# Shaping a nanobody against the strands and helices of Dvul_2085

The site on Dvul_2085, a putative regulatory protein from Nitratidesulfovibrio vulgaris, posed a chemical problem in two parts. A strand offered backbone groups that needed well-aligned hydrogen-bond partners, while the largely nonpolar surface around it called for close packing. A nanobody had to satisfy both with the same loops.

Target sequence: MTMQGNKLVNLGFGNFVVASRVVSIVDPDSSPMRRLREDARDQGRLIDVTQGRKTRSIIITDSNHVILSAIQTETMGQRFTQEDED

Starting nanobody: EVQLVESGGGLVQPGGSLRLSCAASGFTFLLRLMYWVRQAPGKGLEWVATITAIGGNTYYVDSVKGRFTISRDNAKKSLYLQMNSLRAEDTAVYYCARAPHYFSSGVPDLSFIDYRGQGTLVTVSS

The predicted pose of the binder on its target:
Amino acid sequence: MTMQGNKLVNLGFGNFVVASRVVSIVDPDSSPMRRLREDARDQGRLIDVTQGRKTRSIIITDSNHVILSAIQTETMGQRFTQEDED
Amino acid sequence: EVQLVESGGGLVQPGGSLRLSCAASGFTFLLRLMYWVRQAPGKGLEWVATITAIGGNTYYVDSVKGRFTISRDNAKKSLYLQMNSLRAEDTAVYYCARAPHYFSSGVPDLSFIDYRGQGTLVTVSS
Repeated sequence: MTMQGNKLVNLGFGNFVVASRVVSIVDPDSSPMRRLREDARDQGRLIDVTQGRKTRSIIITDSNHVILSAIQTETMGQRFTQEDED
Repeated sequence: EVQLVESGGGLVQPGGSLRLSCAASGFTFLLRLMYWVRQAPGKGLEWVATITAIGGNTYYVDSVKGRFTISRDNAKKSLYLQMNSLRAEDTAVYYCARAPHYFSSGVPDLSFIDYRGQGTLVTVSS
């Protein structure tokens, strides 16, 4: 593995994703996301971890799941690039 | 404003190599899935290669496997395509492109490409 395949990235409220399984992280307001969210919901692939807060980022996985998070995309970028933080 | 600017195209003999670059700006590059796509004269758009966020996984159309390598430098916000063992049928305008997802095994739904650059021409001719 030439990357940090086992790294867990915090999505808020005790939810995590394995970094290597992430395809993209997208702003909720970007053009194609309404259709993608509706398709994922209709097919049971939508995972909402916002705890009712405003969606601030959308994480798409290699299993074609769509995860809604209240964490901003800027913060997600920082978490994906962090090394050895405690 | 999102911008994608390709460079590195040119004229090369069959069997030669070229390295294409794409400079990205206006978005958080490391978080986004990126593609190379190409369009040969008189033909539709063809997917070439995919790289996931961060640089986790790469995928290629069968006709370029073993010859082309997609890579990214997230610090420089740059996407690359190393093209080796070039053939006449690789002649095309090459575009870097951004989209939120792929169908399976990296194969895109090209209707979800939200940005692409102006393209860079690769001509493979003896």

All structures and binding effects described here were computed, and none was measured. Residues are numbered sequentially along each chain, without an antibody numbering scheme.

In the starting model, binder L31 in the CDR1 loop and A53 in CDR2 made backbone hydrogen bonds with target I25 and V23, respectively. CDR3 lay against the target helix bearing P32 and L36. Each step applied one or more swaps to the parent, meaning the best design so far.

## CDR1 at the strand and CDR3 at the helix

Step 1 combined L31E and R32W in CDR1. Besides its backbone bond, L31 had nestled among target I25, T73 and G77, while R32 had rested on target V26. Predicted affinity fell sharply, and the parent was kept. The variant had no reliable placement on the target, so its contacts could not be interpreted. Burying a glutamate where leucine had been would plausibly be costly, but the bulky tryptophan could also have been responsible.

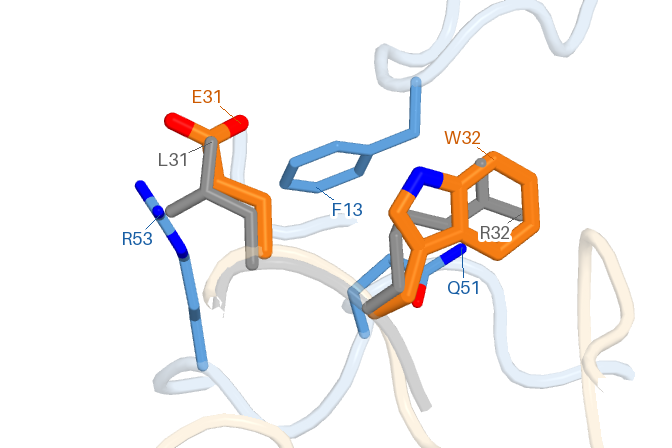
Swaps L31E and R32W with target F13, Q51 and R53, showing old side chains in gray, new ones in orange and target residues in blue. In every panel, a dashed line is a polar contact in that particular model; some don't hold up in repeat predictions, and the text doesn't count them.

Step 2 made P100W and Y102F in CDR3. P100 had touched target P32 and L36 and hydrogen-bonded through its backbone to target S24, and Y102 had leaned on target V23. Predicted affinity rose, and this design became the parent. W100 gave up the backbone bond but covered target P32, M33 and L36, while F102 only grazed target V23.

Elsewhere, binder R32 gained a hydrogen bond to target S24, and binder L30 and A53 reached target F80 and V22, respectively. Binder H101 left target L36, and binder F112 left target P32 and R35. The broad indole ring probably suited the nonpolar helix face, although this step did not separate the two swaps.

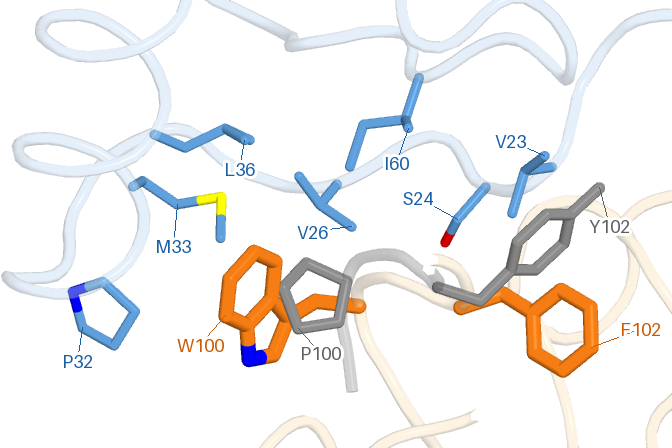
Swaps P100W and Y102F with target V23, S24, P32, M33 and L36.

Step 3 brought together L31M, R32F and W100F. L31 had contacted target I25, T73 and G77, R32 had engaged target S24 and V26, and W100 had covered target P32, M33 and L36. The design ranked far worse and was set aside. No dependable bound arrangement emerged. All the new residues were hydrophobic, which suggested that greasiness alone was insufficient. Side-chain shape or arginine's hydrogen bond may have mattered too.

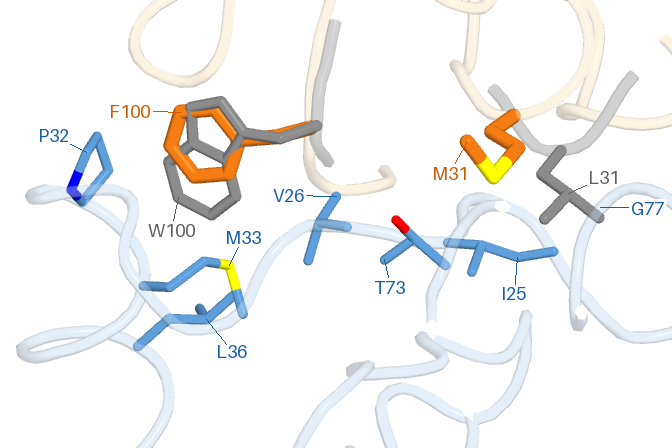
Swaps W100F and L31M with target I25, P32, M33, L36, T73 and G77.

Step 4 changed CDR1 with L30W, R32L and L33M. L30 had lain against target G77 and F80, and R32 against target S24 and V26. L33 had touched target V23 and made a backbone hydrogen bond to target S24. This variant was expected to be a much weaker binder, so the parent stayed. Its position on the target was uncertain. Crowding by tryptophan and loss of the arginine bond were both possible causes.

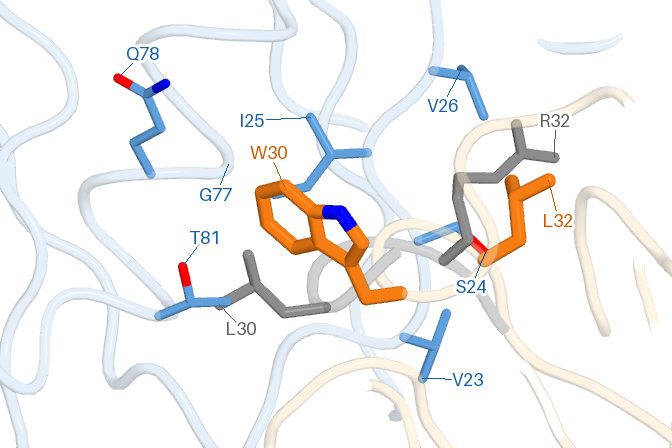
Swaps L30W and R32L with target S24, V26, G77, Q78 and T81.

## Position 100 and the loops along the strand

Step 5 introduced L33F, G55I and W100N. L33 had met target V23 and S24, G55 in CDR2 had no lasting partner, and W100 had covered the target helix at P32, M33 and L36. Predicted affinity was far lower, and the swaps were dropped. The model gave no trustworthy complex. A small, polar asparagine seemed a poor substitute for indole, though added bulk at either other position might have contributed.

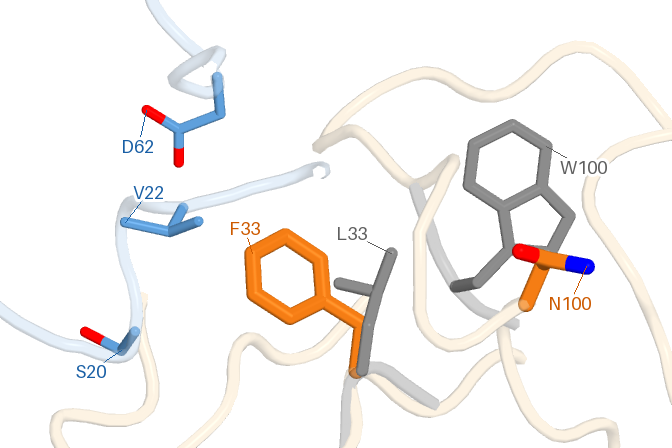
Swaps W100N and L33F with target S20, V22 and D62.

Step 6 made W100M alone, replacing the ring that lay across target P32, M33 and L36. The design ranked worse, so tryptophan stayed. M100 touched target V26, P32 and M33 and recovered the backbone bond to target S24, but it did not hold target L36. Among other shifts, binder R32 lost its bond to target S24, while binder L31 gained target M76 and F80. This single swap showed that tryptophan itself was favored over methionine, perhaps because a rigid, flat ring covered the helix better than a flexible chain.

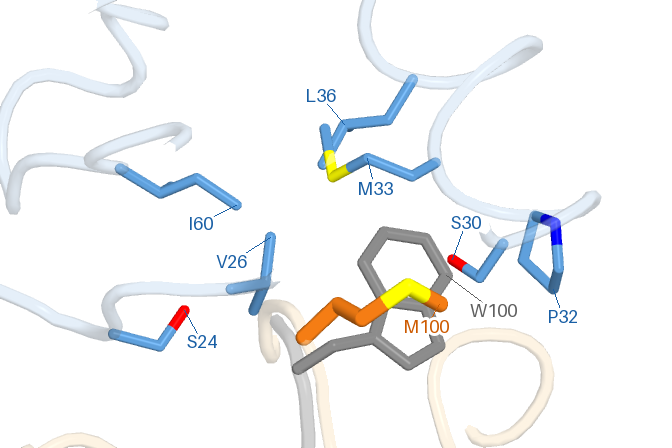
Swap W100M with target S24, V26, P32, M33 and L36.

Step 7 paired R32Y with W100D. The arginine had bonded to target S24 and rested on target V26, and the tryptophan had spanned target P32, M33 and L36. Predicted affinity fell steeply, leaving the parent unchanged. With no credible placement, the cause remained open. Aspartate is costly to strip of water, however, and this nonpolar patch probably offered little in return.

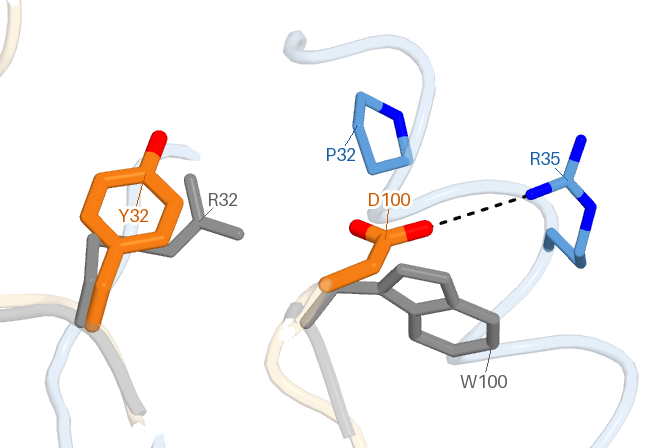
Swaps W100D and R32Y with target P32 and R35.

Step 8 made L33V in CDR1, where leucine had touched target V23 and bonded through its backbone to target S24. The variant was expected to be a stronger binder and became the parent. V33 kept both interactions and also fitted against target S24, although binder A53 lost contact with target V22. Valine is shorter than leucine and favors an extended backbone, so it may have sat more comfortably beside the strand.

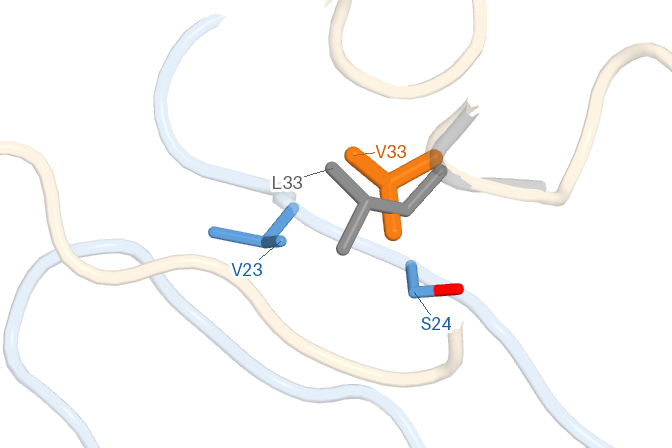
Swap L33V with target V23 and S24.

## Position 101 and the flanking contacts

Step 9 combined I54K in CDR2 with H101V in CDR3. I54 had contacted target A19 and F80, while H101 had touched target I60 and hydrogen-bonded to target N64. The design ranked far worse and was discarded. It could not be placed with any certainty. Lysine would bring charge to a nonpolar contact, and valine could not reproduce a histidine side-chain hydrogen bond, so either swap might have hurt.

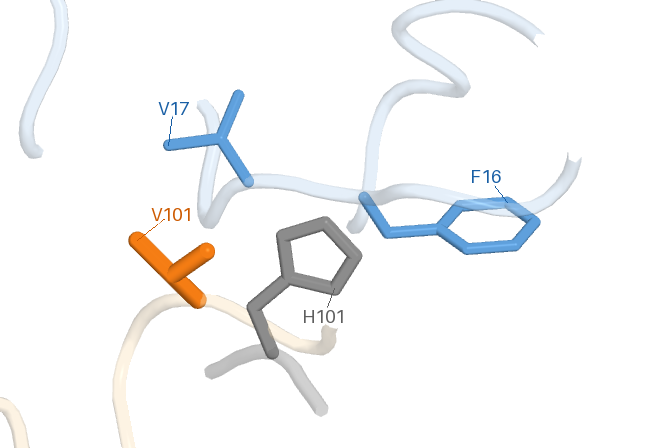
Swap H101V with target F16 and V17.

Step 10 made T28K, V33N and H101P. T28 had only brushed target T73, E74 and G77. V33 had fitted against target V23 and S24, and H101 had engaged target I60 and N64. Predicted affinity was much lower, and the parent remained. No clear binding geometry was available to explain this. Asparagine may have been too polar beside target V23, or proline may have distorted CDR3.

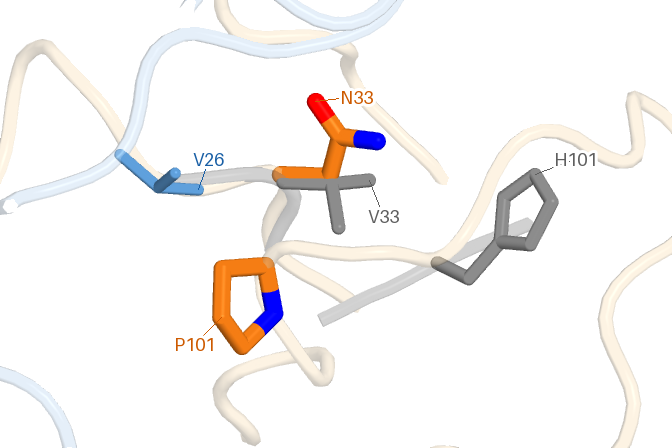
Swaps H101P and V33N with target V26.

Step 11 joined L30T to H101I. L30 had rested on target G77 and F80, and H101 had contacted target I60 and N64. The result was expected to be a far weaker binder and was not kept. Its bound arrangement was unresolved. Steps 9 to 11 all removed H101, which suggested that its ring and hydrogen bond mattered, but each also changed another position.

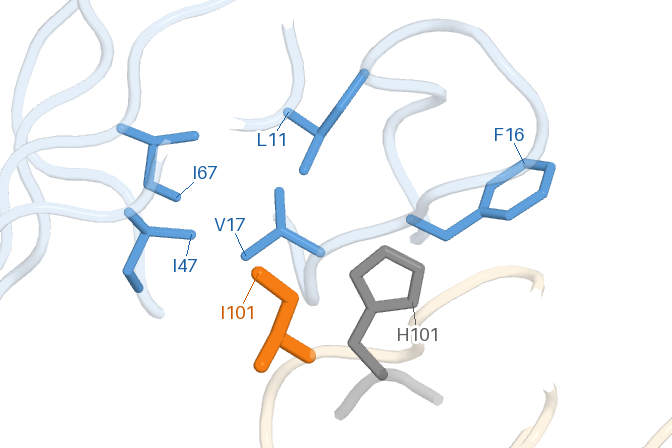
Swap H101I with target L11, F16, V17, I47 and I67.

## The rim of the interface

Step 12 made N57Q in CDR2, where asparagine had hydrogen-bonded to the backbone of target S20. Predicted affinity fell, so N57 was retained. Q57 merely skimmed target S20, without the bond. Binder L30 lost target G77 and binder I54 lost target A19, while new contacts appeared with target Q4, V22 and I60. Glutamine carries the same amide on a chain one carbon longer, and that extra reach probably spoiled the bond's geometry.

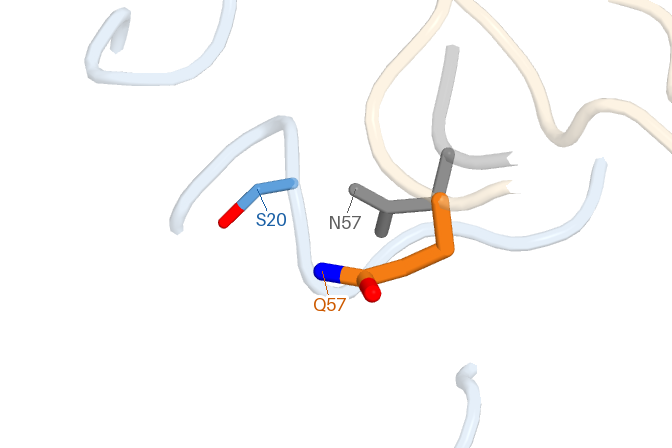
Swap N57Q with target S20.

Step 13 combined W100T and G106S in CDR3. W100 had covered target P32, M33 and L36, whereas G106 had made no persistent contact. The variant ranked far worse, and the parent stood. There was no convincing complex to inspect. Loss of the large ring was the likelier cause, given step 6, although replacing glycine can also restrict a loop's shape.

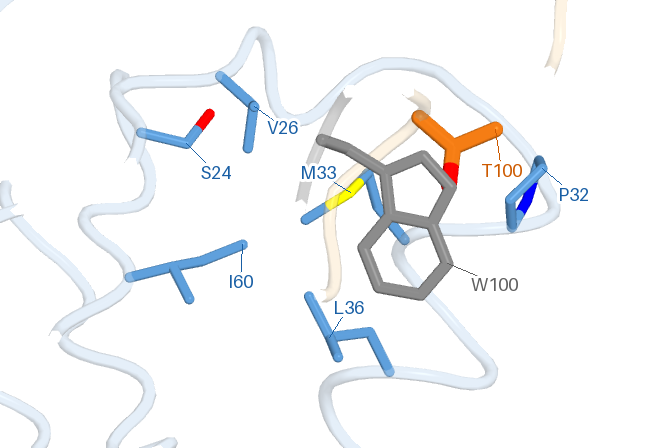
Swap W100T with target S24, V26, P32, M33 and L36.

Step 14 introduced L30I, A99G and F112Y. L30 had touched target G77 and F80, A99 had grazed target S24, and F112 no longer had a regular partner. Predicted affinity rose slightly, and all three swaps were kept. I30 held target F80 but not G77, G99 still grazed target S24, and Y112 made no lasting contact. Binder I54 gained target V22. These contacts did not clearly explain the small gain, and no single swap could be credited.

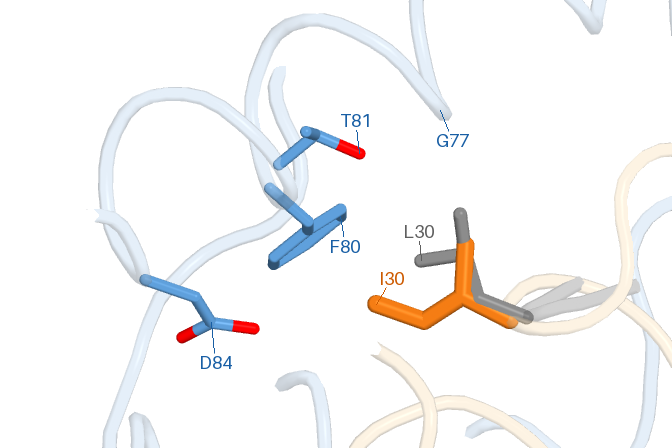
Swap L30I with target G77, F80, T81 and D84.

## The whole interface

The design from step 14 was the best overall, carrying L30I, L33V, A99G, P100W, Y102F and F112Y. It ranked far better than the starting nanobody, and its interface was predicted with confidence.

Final nanobody: EVQLVESGGGLVQPGGSLRLSCAASGFTFILRVMYWVRQAPGKGLEWVATITAIGGNTYYVDSVKGRFTISRDNAKKSLYLQMNSLRAEDTAVYYCARGWHFFSSGVPDLSYIDYRGQGTLVTVSS

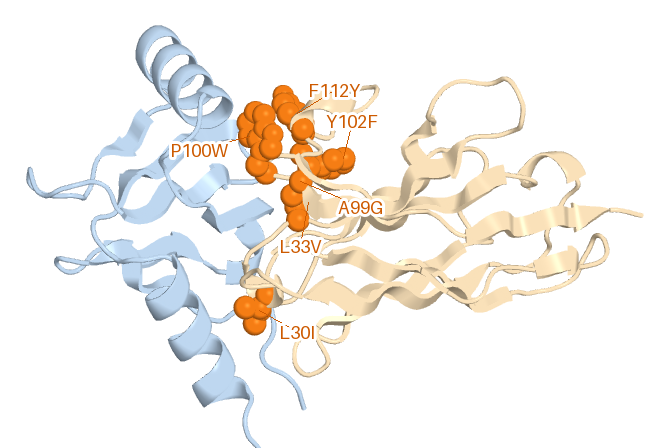
The final complex, with the target in pale blue, the binder in pale orange and side chains that differ from the start as orange spheres.

The predictions favored a binder that paired with the target strand through the backbones of L31 and A53 and surrounded those bonds with fitted, mostly nonpolar side chains. Binder L31 lay among target I25, T73, M76 and G77, binder I30 and I54 met target F80, and binder T52 met target V23. Single swaps supported a compact valine over leucine at binder position 33, and a broad tryptophan over methionine at position 100.

The favored polar contacts were binder N57 to the backbone of target S20, binder R32 to target S24, and binder H101 to target N64, which binder F103 also touched. Of these, only N57 was tested alone, and the shorter amide was preferred.

The predictions therefore argued against lengthening N57 or shrinking W100. More tentatively, because the evidence came from combined swaps, they argued against replacing R32 or H101 and against putting charged or strongly polar side chains at binder positions 31, 33 and 54.